Designing a minibinder for the UPF0235 protein ENI68_04025

The target is the UPF0235 protein ENI68_04025, from Gammaproteobacteria.

Target sequence: MTGATFYYWQGKTLVLRLHVQPRASRDEFCGLYGDSLKVRITAPPADGKANRHLRKYLATVFQVPTSRVNLLRGASSRSKQFTIENPRQLPGAIQPPNLKPRA

Starting binder: SEEAADAIENIRLLARTYRAARARGDTNRAAGVREALRKFLERRGLMDPEKAPGLSPAQREEVARFIREFLERPQ

Folding the sequences together gives this model.
Amino acid sequence: MTGATFYYWQGKTLVLRLHVQPRASRDEFCGLYGDSLKVRITAPPADGKANRHLRKYLATVFQVPTSRVNLLRGASSRSKQFTIENPRQLPGAIQPPNLKPRA
Amino acid sequence: SEEAADAIENIRLLARTYRAARARGDTNRAAGVREALRKFLERRGLMDPEKAPGLSPAQREEVARFIREFLERPQ
Repeated sequence: MTGATFYYWQGKTLVLRLHVQPRASRDEFCGLYGDSLKVRITAPPADGKANRHLRKYLATVFQVPTSRVNLLRGASSRSKQFTIENPRQLPGAIQPPNLKPRA
Repeated sequence: SEEAADAIENIRLLARTYRAARARGDTNRAAGVREALRKFLERRGLMDPEKAPGLSPAQREEVARFIREFLERPQ
């Protein structure tokens, strides 16, 4: 199941499954955690603060405005899904979308 | 429902970003966030919150307020 990943594409929109560790010393991706990408963030786990912080962090990592980073699932859970529309940069673990099938 | 709660949280995230951009006078950013909010509502079937399935009365009122405040007002 190493082919099952923490992400998939819907056109140019990246969908990420995340496991969030709040109150960390720094923002960082920490590799796989089950079917999710573990992410540490400095924000507290309080309602809304982690979501706001994570959205900003993802926008920075993927080089898009925050309005292109949207919470899909897990508003009150550490297991979250975000969408990222048309990311300009991908961390090395994420392959670009296959938008053009081979003819 | 859980899907409705997640959608409301994302709307709140976008609304916060919009208000911050407006407070800074960043009209380009604010316009972009307003468009992102419109697209999100359209994709979720929330442009008419009275007809949207799975919303509580309080959630319908909240979405309706966001539509009036952010989408039906100039700039």

Every structure here is a computed model of target and binder together, and every binding outcome is a prediction from such models, not a measurement.

1. Gly32, on the second helix of our starting baseline, grazes target Ser67. Is Gly32 to Glu worth pursuing? Prediction: Yes, it binds better and becomes the baseline. Glu32 makes no lasting contact with the target, so the contacts do not explain the gain.

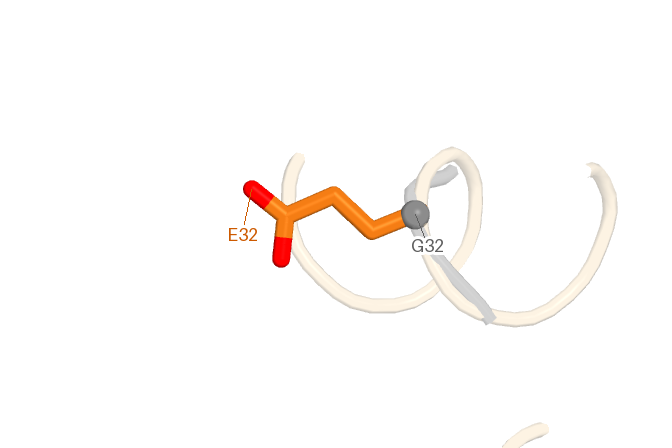
Gly32 to Glu, old side chain gray and new orange, with no target residue (otherwise blue) near enough to draw. Here and below, any dashes link polar atoms that lie close in one sampled model; a bond that most other predictions lack is treated as absent in the text.

2. Binder Glu9, on the first helix, hydrogen-bonds to target Asn51 and rests against target Leu71 and Ala75. Does Glu9 to Ile make a stronger or weaker binder than the baseline? Prediction: Much weaker, with no reliable binding position. A likely reason is that isoleucine's side chain cannot form that hydrogen bond.

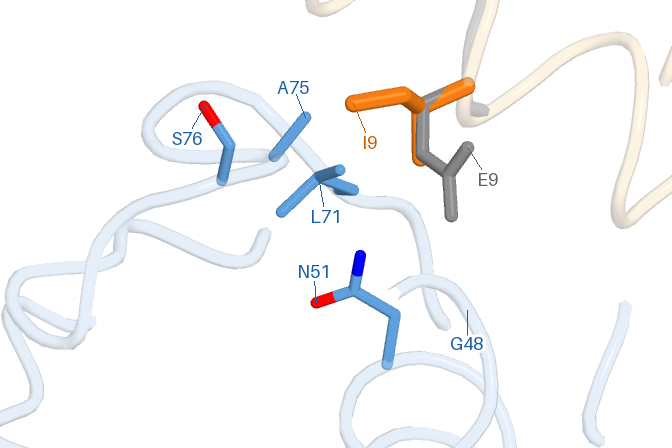
Glu9 to Ile, with target Asn51, Leu71 and Ala75.

3. Binder Asn10 hydrogen-bonds to target Asn70 and the backbone of target Leu71. Binder Arg16 lies against target Arg52, and binder Ala36 against target Ser67. Should we expect Asn10 to Leu, Arg16 to Trp and Ala36 to Tyr to boost binding? Prediction: No, expect a steep decline. The binder's placement becomes uncertain, perhaps through lost hydrogen bonds or added bulk, though no swap is isolated.

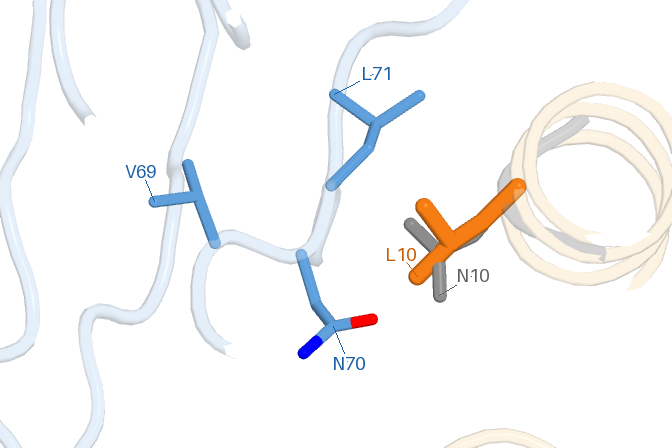
Asn10 to Leu, with target Val69, Asn70 and Leu71.

4. Binder Asp6 leans on target Arg73 and hydrogen-bonds to the target backbone at Gly74 and Ala75. Binder Leu14 and Arg16 touch target Ser67 and Arg52, respectively. Is a design with Asp6 to Lys, Leu14 to Phe and Arg16 to Leu worth pursuing? Prediction: No, it binds far worse, and no convincing complex forms. Lysine cannot accept hydrogen bonds as aspartate does, but the other swaps may share the blame.

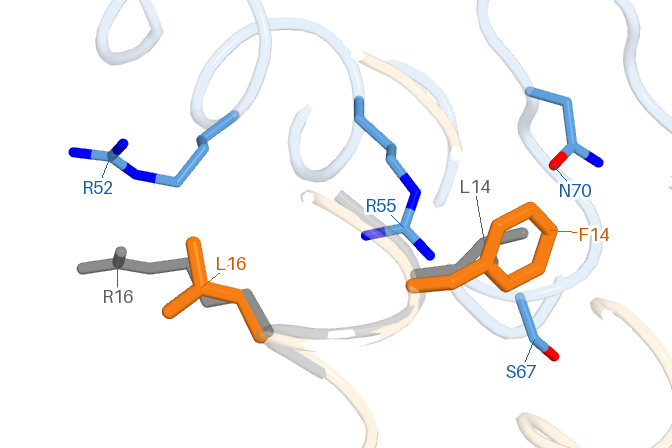
Arg16 to Leu and Leu14 to Phe, with target Arg52, Arg55 and Ser67.

5. Is the binder stronger or weaker with Asp6 to Glu alone, where it meets the target loop from Arg73 to Ala75? Prediction: Far weaker, with no settled fit. The charge is unchanged, so the extra carbon probably carries the carboxylate out of line with the loop's backbone.

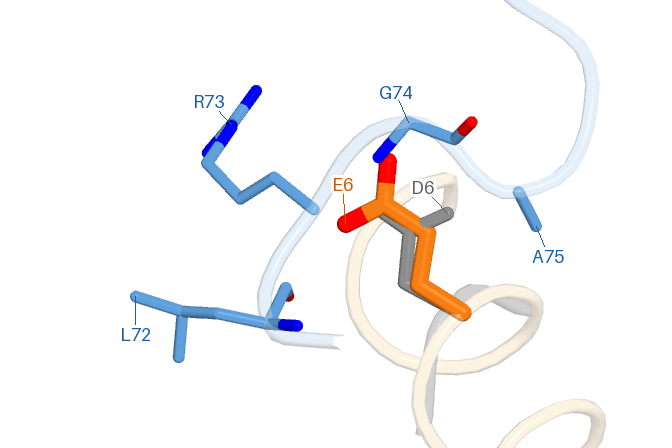
Asp6 to Glu, with target Arg73, Gly74 and Ala75.

6. Binder Leu14 sits against target Ser67. Should we expect a boost from Leu14 to Ser? Prediction: No, binding falls sharply, and the model cannot place the binder reliably. Serine offers less nonpolar surface and favors helices less than leucine, and either could matter.

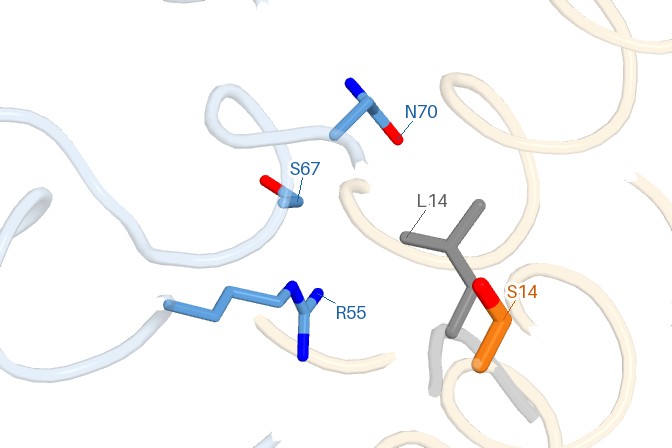
Leu14 to Ser, with target Arg55, Ser67 and Asn70.

7. Binder Arg16 lies against target Arg52, which is also positively charged. Is Arg16 to Gly worth pursuing? Prediction: Yes, it binds better, and Gly16 joins Glu32 in the baseline. Glycine holds no steady contact, while binder Val33 takes over from Ala36 against target Ser67. Relief of charge repulsion is the likely benefit, one that accompanying swaps or bulkier replacements may have masked in designs 3 and 4.

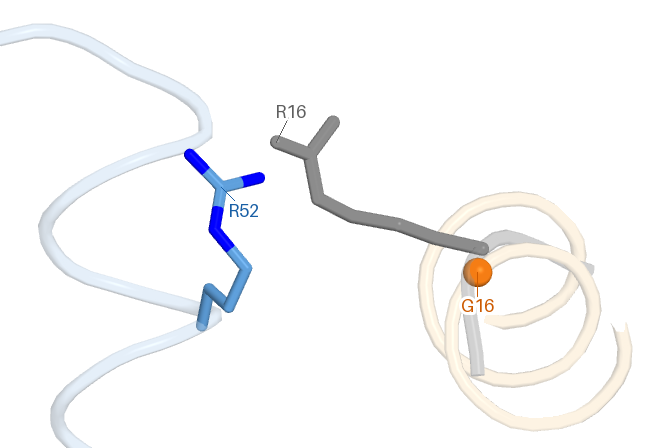
Arg16 to Gly, with target Arg52.

8. Binder Leu13 nestles against Asn51, Arg52 and Arg55 of the target's helix, and its backbone hydrogen-bonds to that Arg55. Is the Leu13 to Ser design stronger or weaker than the baseline? Prediction: Much weaker, with no dependable docking. This baseline appears to need the packing that leucine supplies.

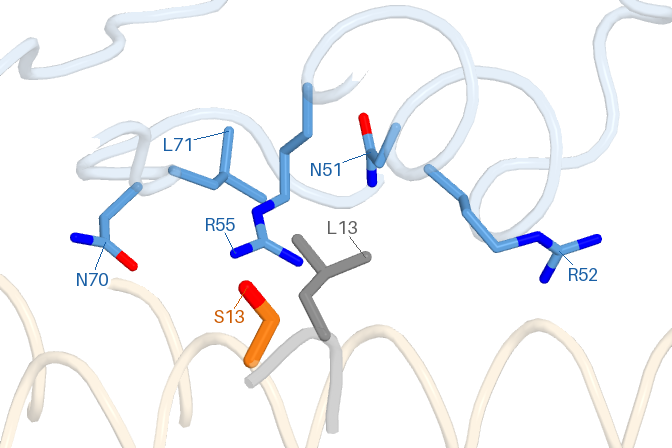
Leu13 to Ser, with target Asn51, Arg52 and Arg55.

9. Binder Glu9 bonds to target Asn51, binder Leu13 covers the target's helix, and binder Phe40 just brushes target Leu71. Should Glu9 to His, Leu13 to Lys and Phe40 to Leu boost binding? Prediction: No, expect a large drop. No clear arrangement emerges, and lysine beside the target's arginines is one of several possible causes.

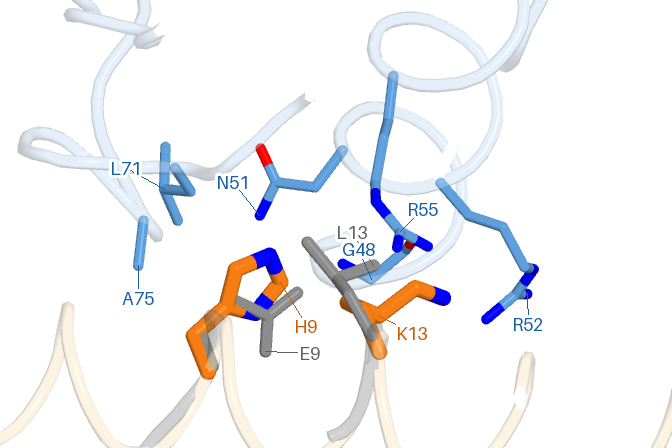
Leu13 to Lys and Glu9 to His, with target Asn51, Arg52 and Arg55.

10. Binder Asp6 holds the target backbone at Gly74 and Ala75. Is Asp6 to Tyr worth pursuing? Prediction: No, it binds far worse and finds no definite position. A large aromatic ring presumably cannot reproduce the close hydrogen bonds of a short carboxylate.

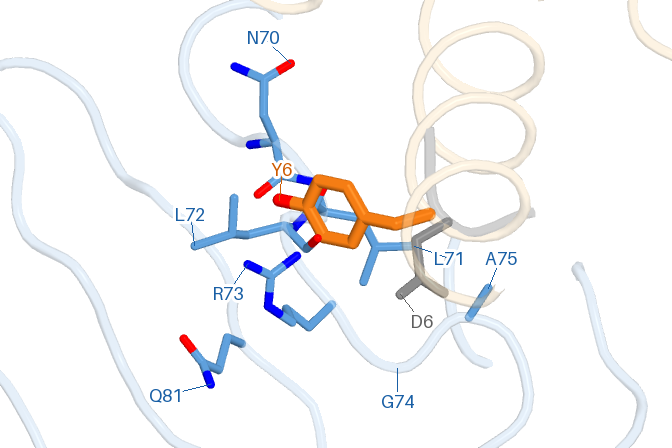
Asp6 to Tyr, with target Arg73, Gly74 and Ala75.

11. With Gly16 now in the baseline, binder Asp6 still meets the same target loop. Is Asp6 to Glu stronger or weaker in this setting? Prediction: Far weaker again, with the complex unresolved. The repeat supports the inference that side-chain length matters here.

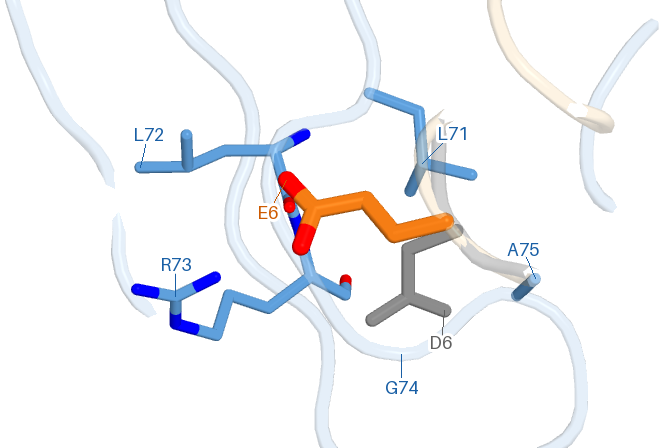
Asp6 to Glu, with target residues Leu71 through Ala75.

12. Binder Asn10 both touches and hydrogen-bonds to the target strand at Asn70 and Leu71. Should we expect Asn10 to His to help binding? Prediction: No, expect a severe decline, with no trustworthy fit. Histidine can form hydrogen bonds too, but its ring probably misses the geometry of asparagine's compact amide.

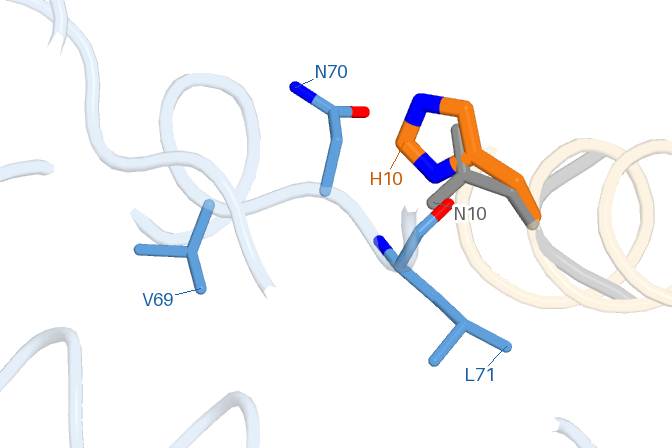
Asn10 to His, with target Val69, Asn70 and Leu71.

13. Binder Glu3 skims target Arg73, binder Glu9 bonds to target Asn51, and binder Leu14 touches target Ser67. Are Glu3 to Asp, Glu9 to Lys and Leu14 to Tyr worth pursuing together? Prediction: No, the design binds far worse, and its placement is unclear. Charge reversal at position 9 or bulk at 14 could be responsible, but the swaps cannot be separated.

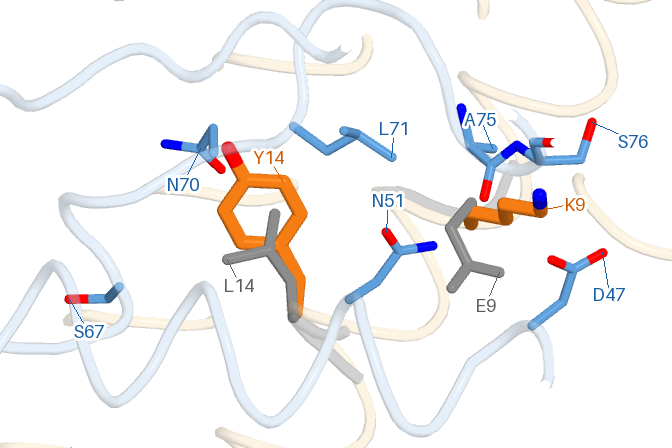
Glu9 to Lys and Leu14 to Tyr, with target Asn51, Ser67 and Leu71.

14. Binder Glu9 lies along target Asn51, Leu71 and Ala75, hydrogen-bonding to the first. Does Glu9 to Asp strengthen or weaken binding? Prediction: It weakens it greatly, leaving no well-defined complex. Aspartate keeps the charge but probably lacks the reach, the mirror image of position 6.

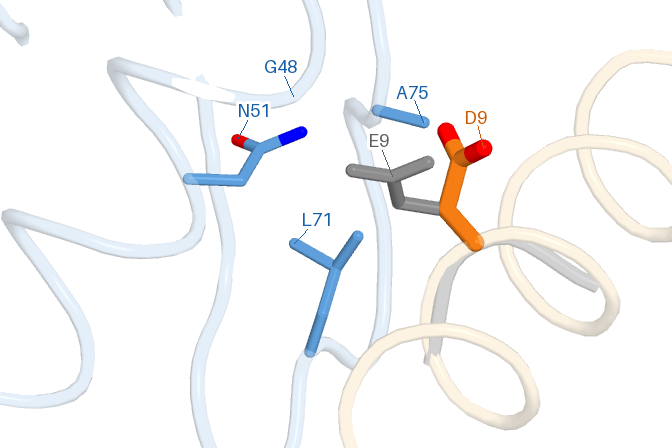
Glu9 to Asp, with target Asn51, Leu71 and Ala75.

15. Binder Asn10 bonds to the target's strand, binder Leu13 rests on its helix, and binder Thr17 hydrogen-bonds to target Arg55. Should we expect a boost from Asn10 to Asp, Leu13 to Glu and Thr17 to Glu? Prediction: No, expect a heavy loss and no reliable docking. Any attraction to the target's arginines seems insufficient, perhaps because asparagine's hydrogen-bond donor and leucine's packing vanish together.

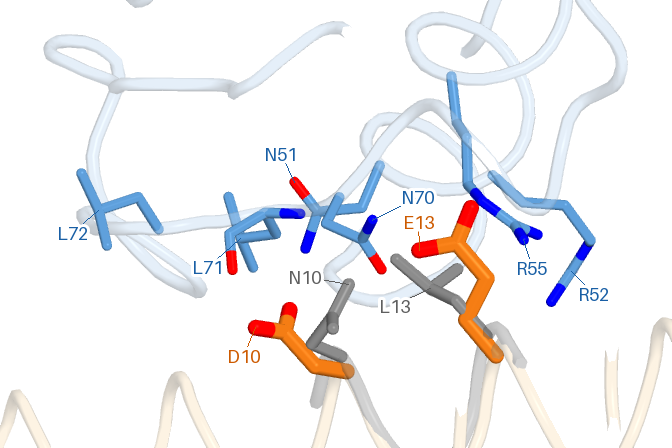
Leu13 to Glu and Asn10 to Asp, with target Arg52, Arg55, Asn70 and Leu71.

16. Binder Leu13 contacts target Asn51, Arg52 and Arg55, binder Ala15 has no regular target partner, and binder Arg29 leans on target Pro65. Is a design with Leu13 to Ser, Ala15 to Val and Arg29 to Glu worth pursuing? Prediction: Yes, it binds better, and all three swaps enter the baseline. Ser13 hydrogen-bonds to target Arg55 and Glu29 to target Thr66, while Val15 makes no steady contact. Target Arg55 also gains a hydrogen bond from binder Asn10 and packing from binder Leu14 and Thr17, though Thr17 loses its hydrogen bond. Since Ser13 alone fares badly in design 8, one or both companions probably enable this rearrangement.

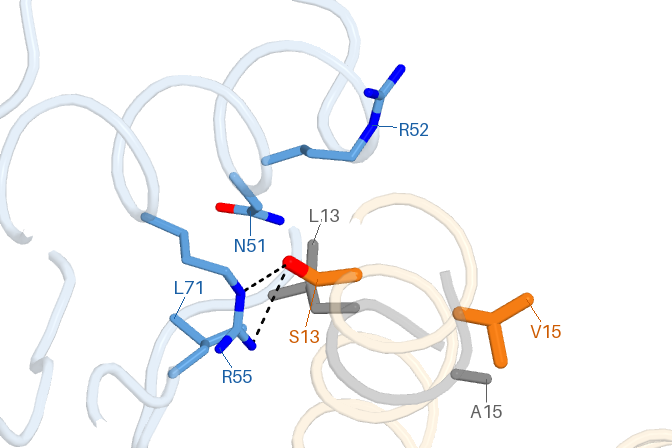
Leu13 to Ser and Ala15 to Val, with target Asn51, Arg52 and Arg55.

17. Binder Ser13 now hydrogen-bonds to target Arg55. Is Ser13 to Val stronger or weaker than the baseline? Prediction: Much weaker, with no secure placement. Valine has neither serine's hydroxyl nor leucine's reach, so it may support neither way of meeting the target's helix.

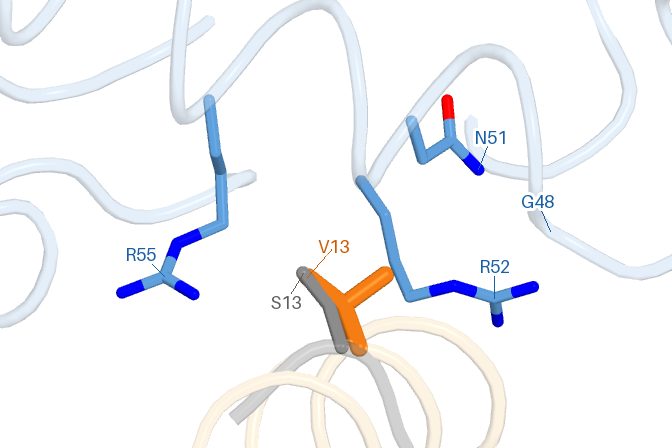
Ser13 to Val, with target Asn51, Arg52 and Arg55.

18. Binder Leu14 now rests against target Arg55. Should we expect Leu14 to Asp to boost binding? Prediction: No, expect a large decline. The binder docks differently, with Asp14 touching target Pro65 and hydrogen-bonding to the side chains and backbone of target Thr66 and Ser67. These new bonds apparently fail to make up for the arrangement that leucine supports.

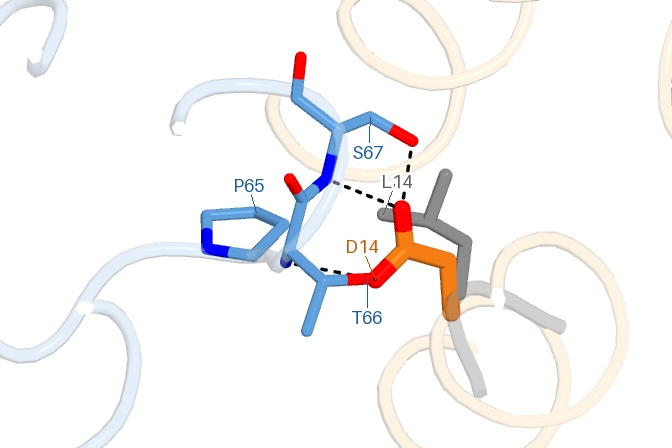
Leu14 to Asp, with target Pro65, Thr66 and Ser67.

19. Binder Glu29 hydrogen-bonds to target Thr66. Is Glu29 to His worth pursuing? Prediction: No, it binds far worse, and its position on the target becomes doubtful. Glutamate's reach or negative charge probably matters here, which suggests that it contributes to the gain in design 16.

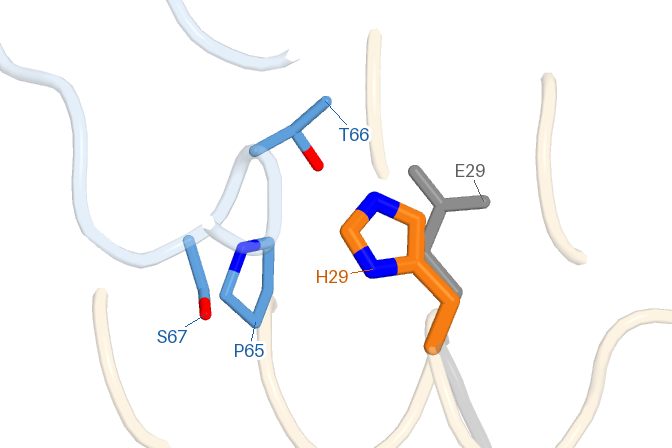
Glu29 to His, with target Pro65, Thr66 and Ser67.

The best overall is design 16, which carries Leu13 to Ser, Ala15 to Val, Arg16 to Gly, Arg29 to Glu and Gly32 to Glu. It is predicted to bind far better than the start, through a confidently modeled interface.

Final binder: SEEAADAIENIRSLVGTYRAARARGDTNEAAEVREALRKFLERRGLMDPEKAPGLSPAQREEVARFIREFLERPQ

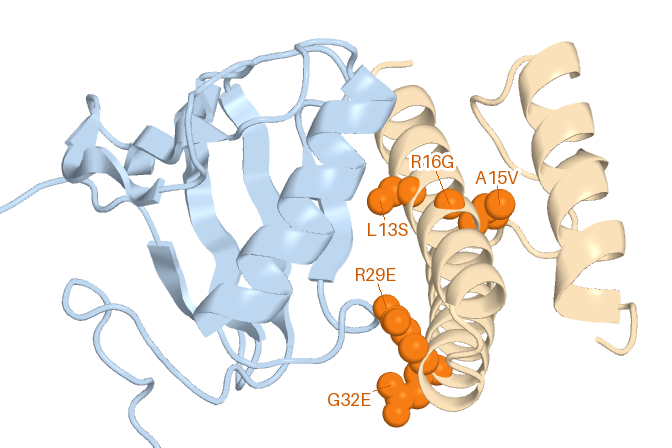
The final complex, with the target pale blue, the binder pale orange and side chains that differ from the start as orange spheres.

So what does this target want? The predictions favor precisely sized polar side chains on the binder's first helix: a short acid, Asp6, for the target backbone at Gly74 and Ala75; a longer acid, Glu9, for target Asn51; and a small amide, Asn10, for target Asn70, Leu71 and Arg55. Around target Arg55 they favor packing from binder Leu14 and Thr17 and a hydrogen bond from binder Ser13, although serine succeeds only in the design that also brings Val15 and Glu29. On the binder's second helix, Glu29 bonds to target Thr66, and the small nonpolar Val33 and Ala36 rest on target Ser67. Binder Glu32 is favored for reasons the contacts do not reveal.

The predictions argue against arginine at binder position 16, beside target Arg52, against small polar replacements for Leu14, and against valine at 13 or histidine at 10 or 29. They also warn against treating aspartate and glutamate as interchangeable: at positions 6 and 9, the same charge at a different length sharply reduces predicted binding.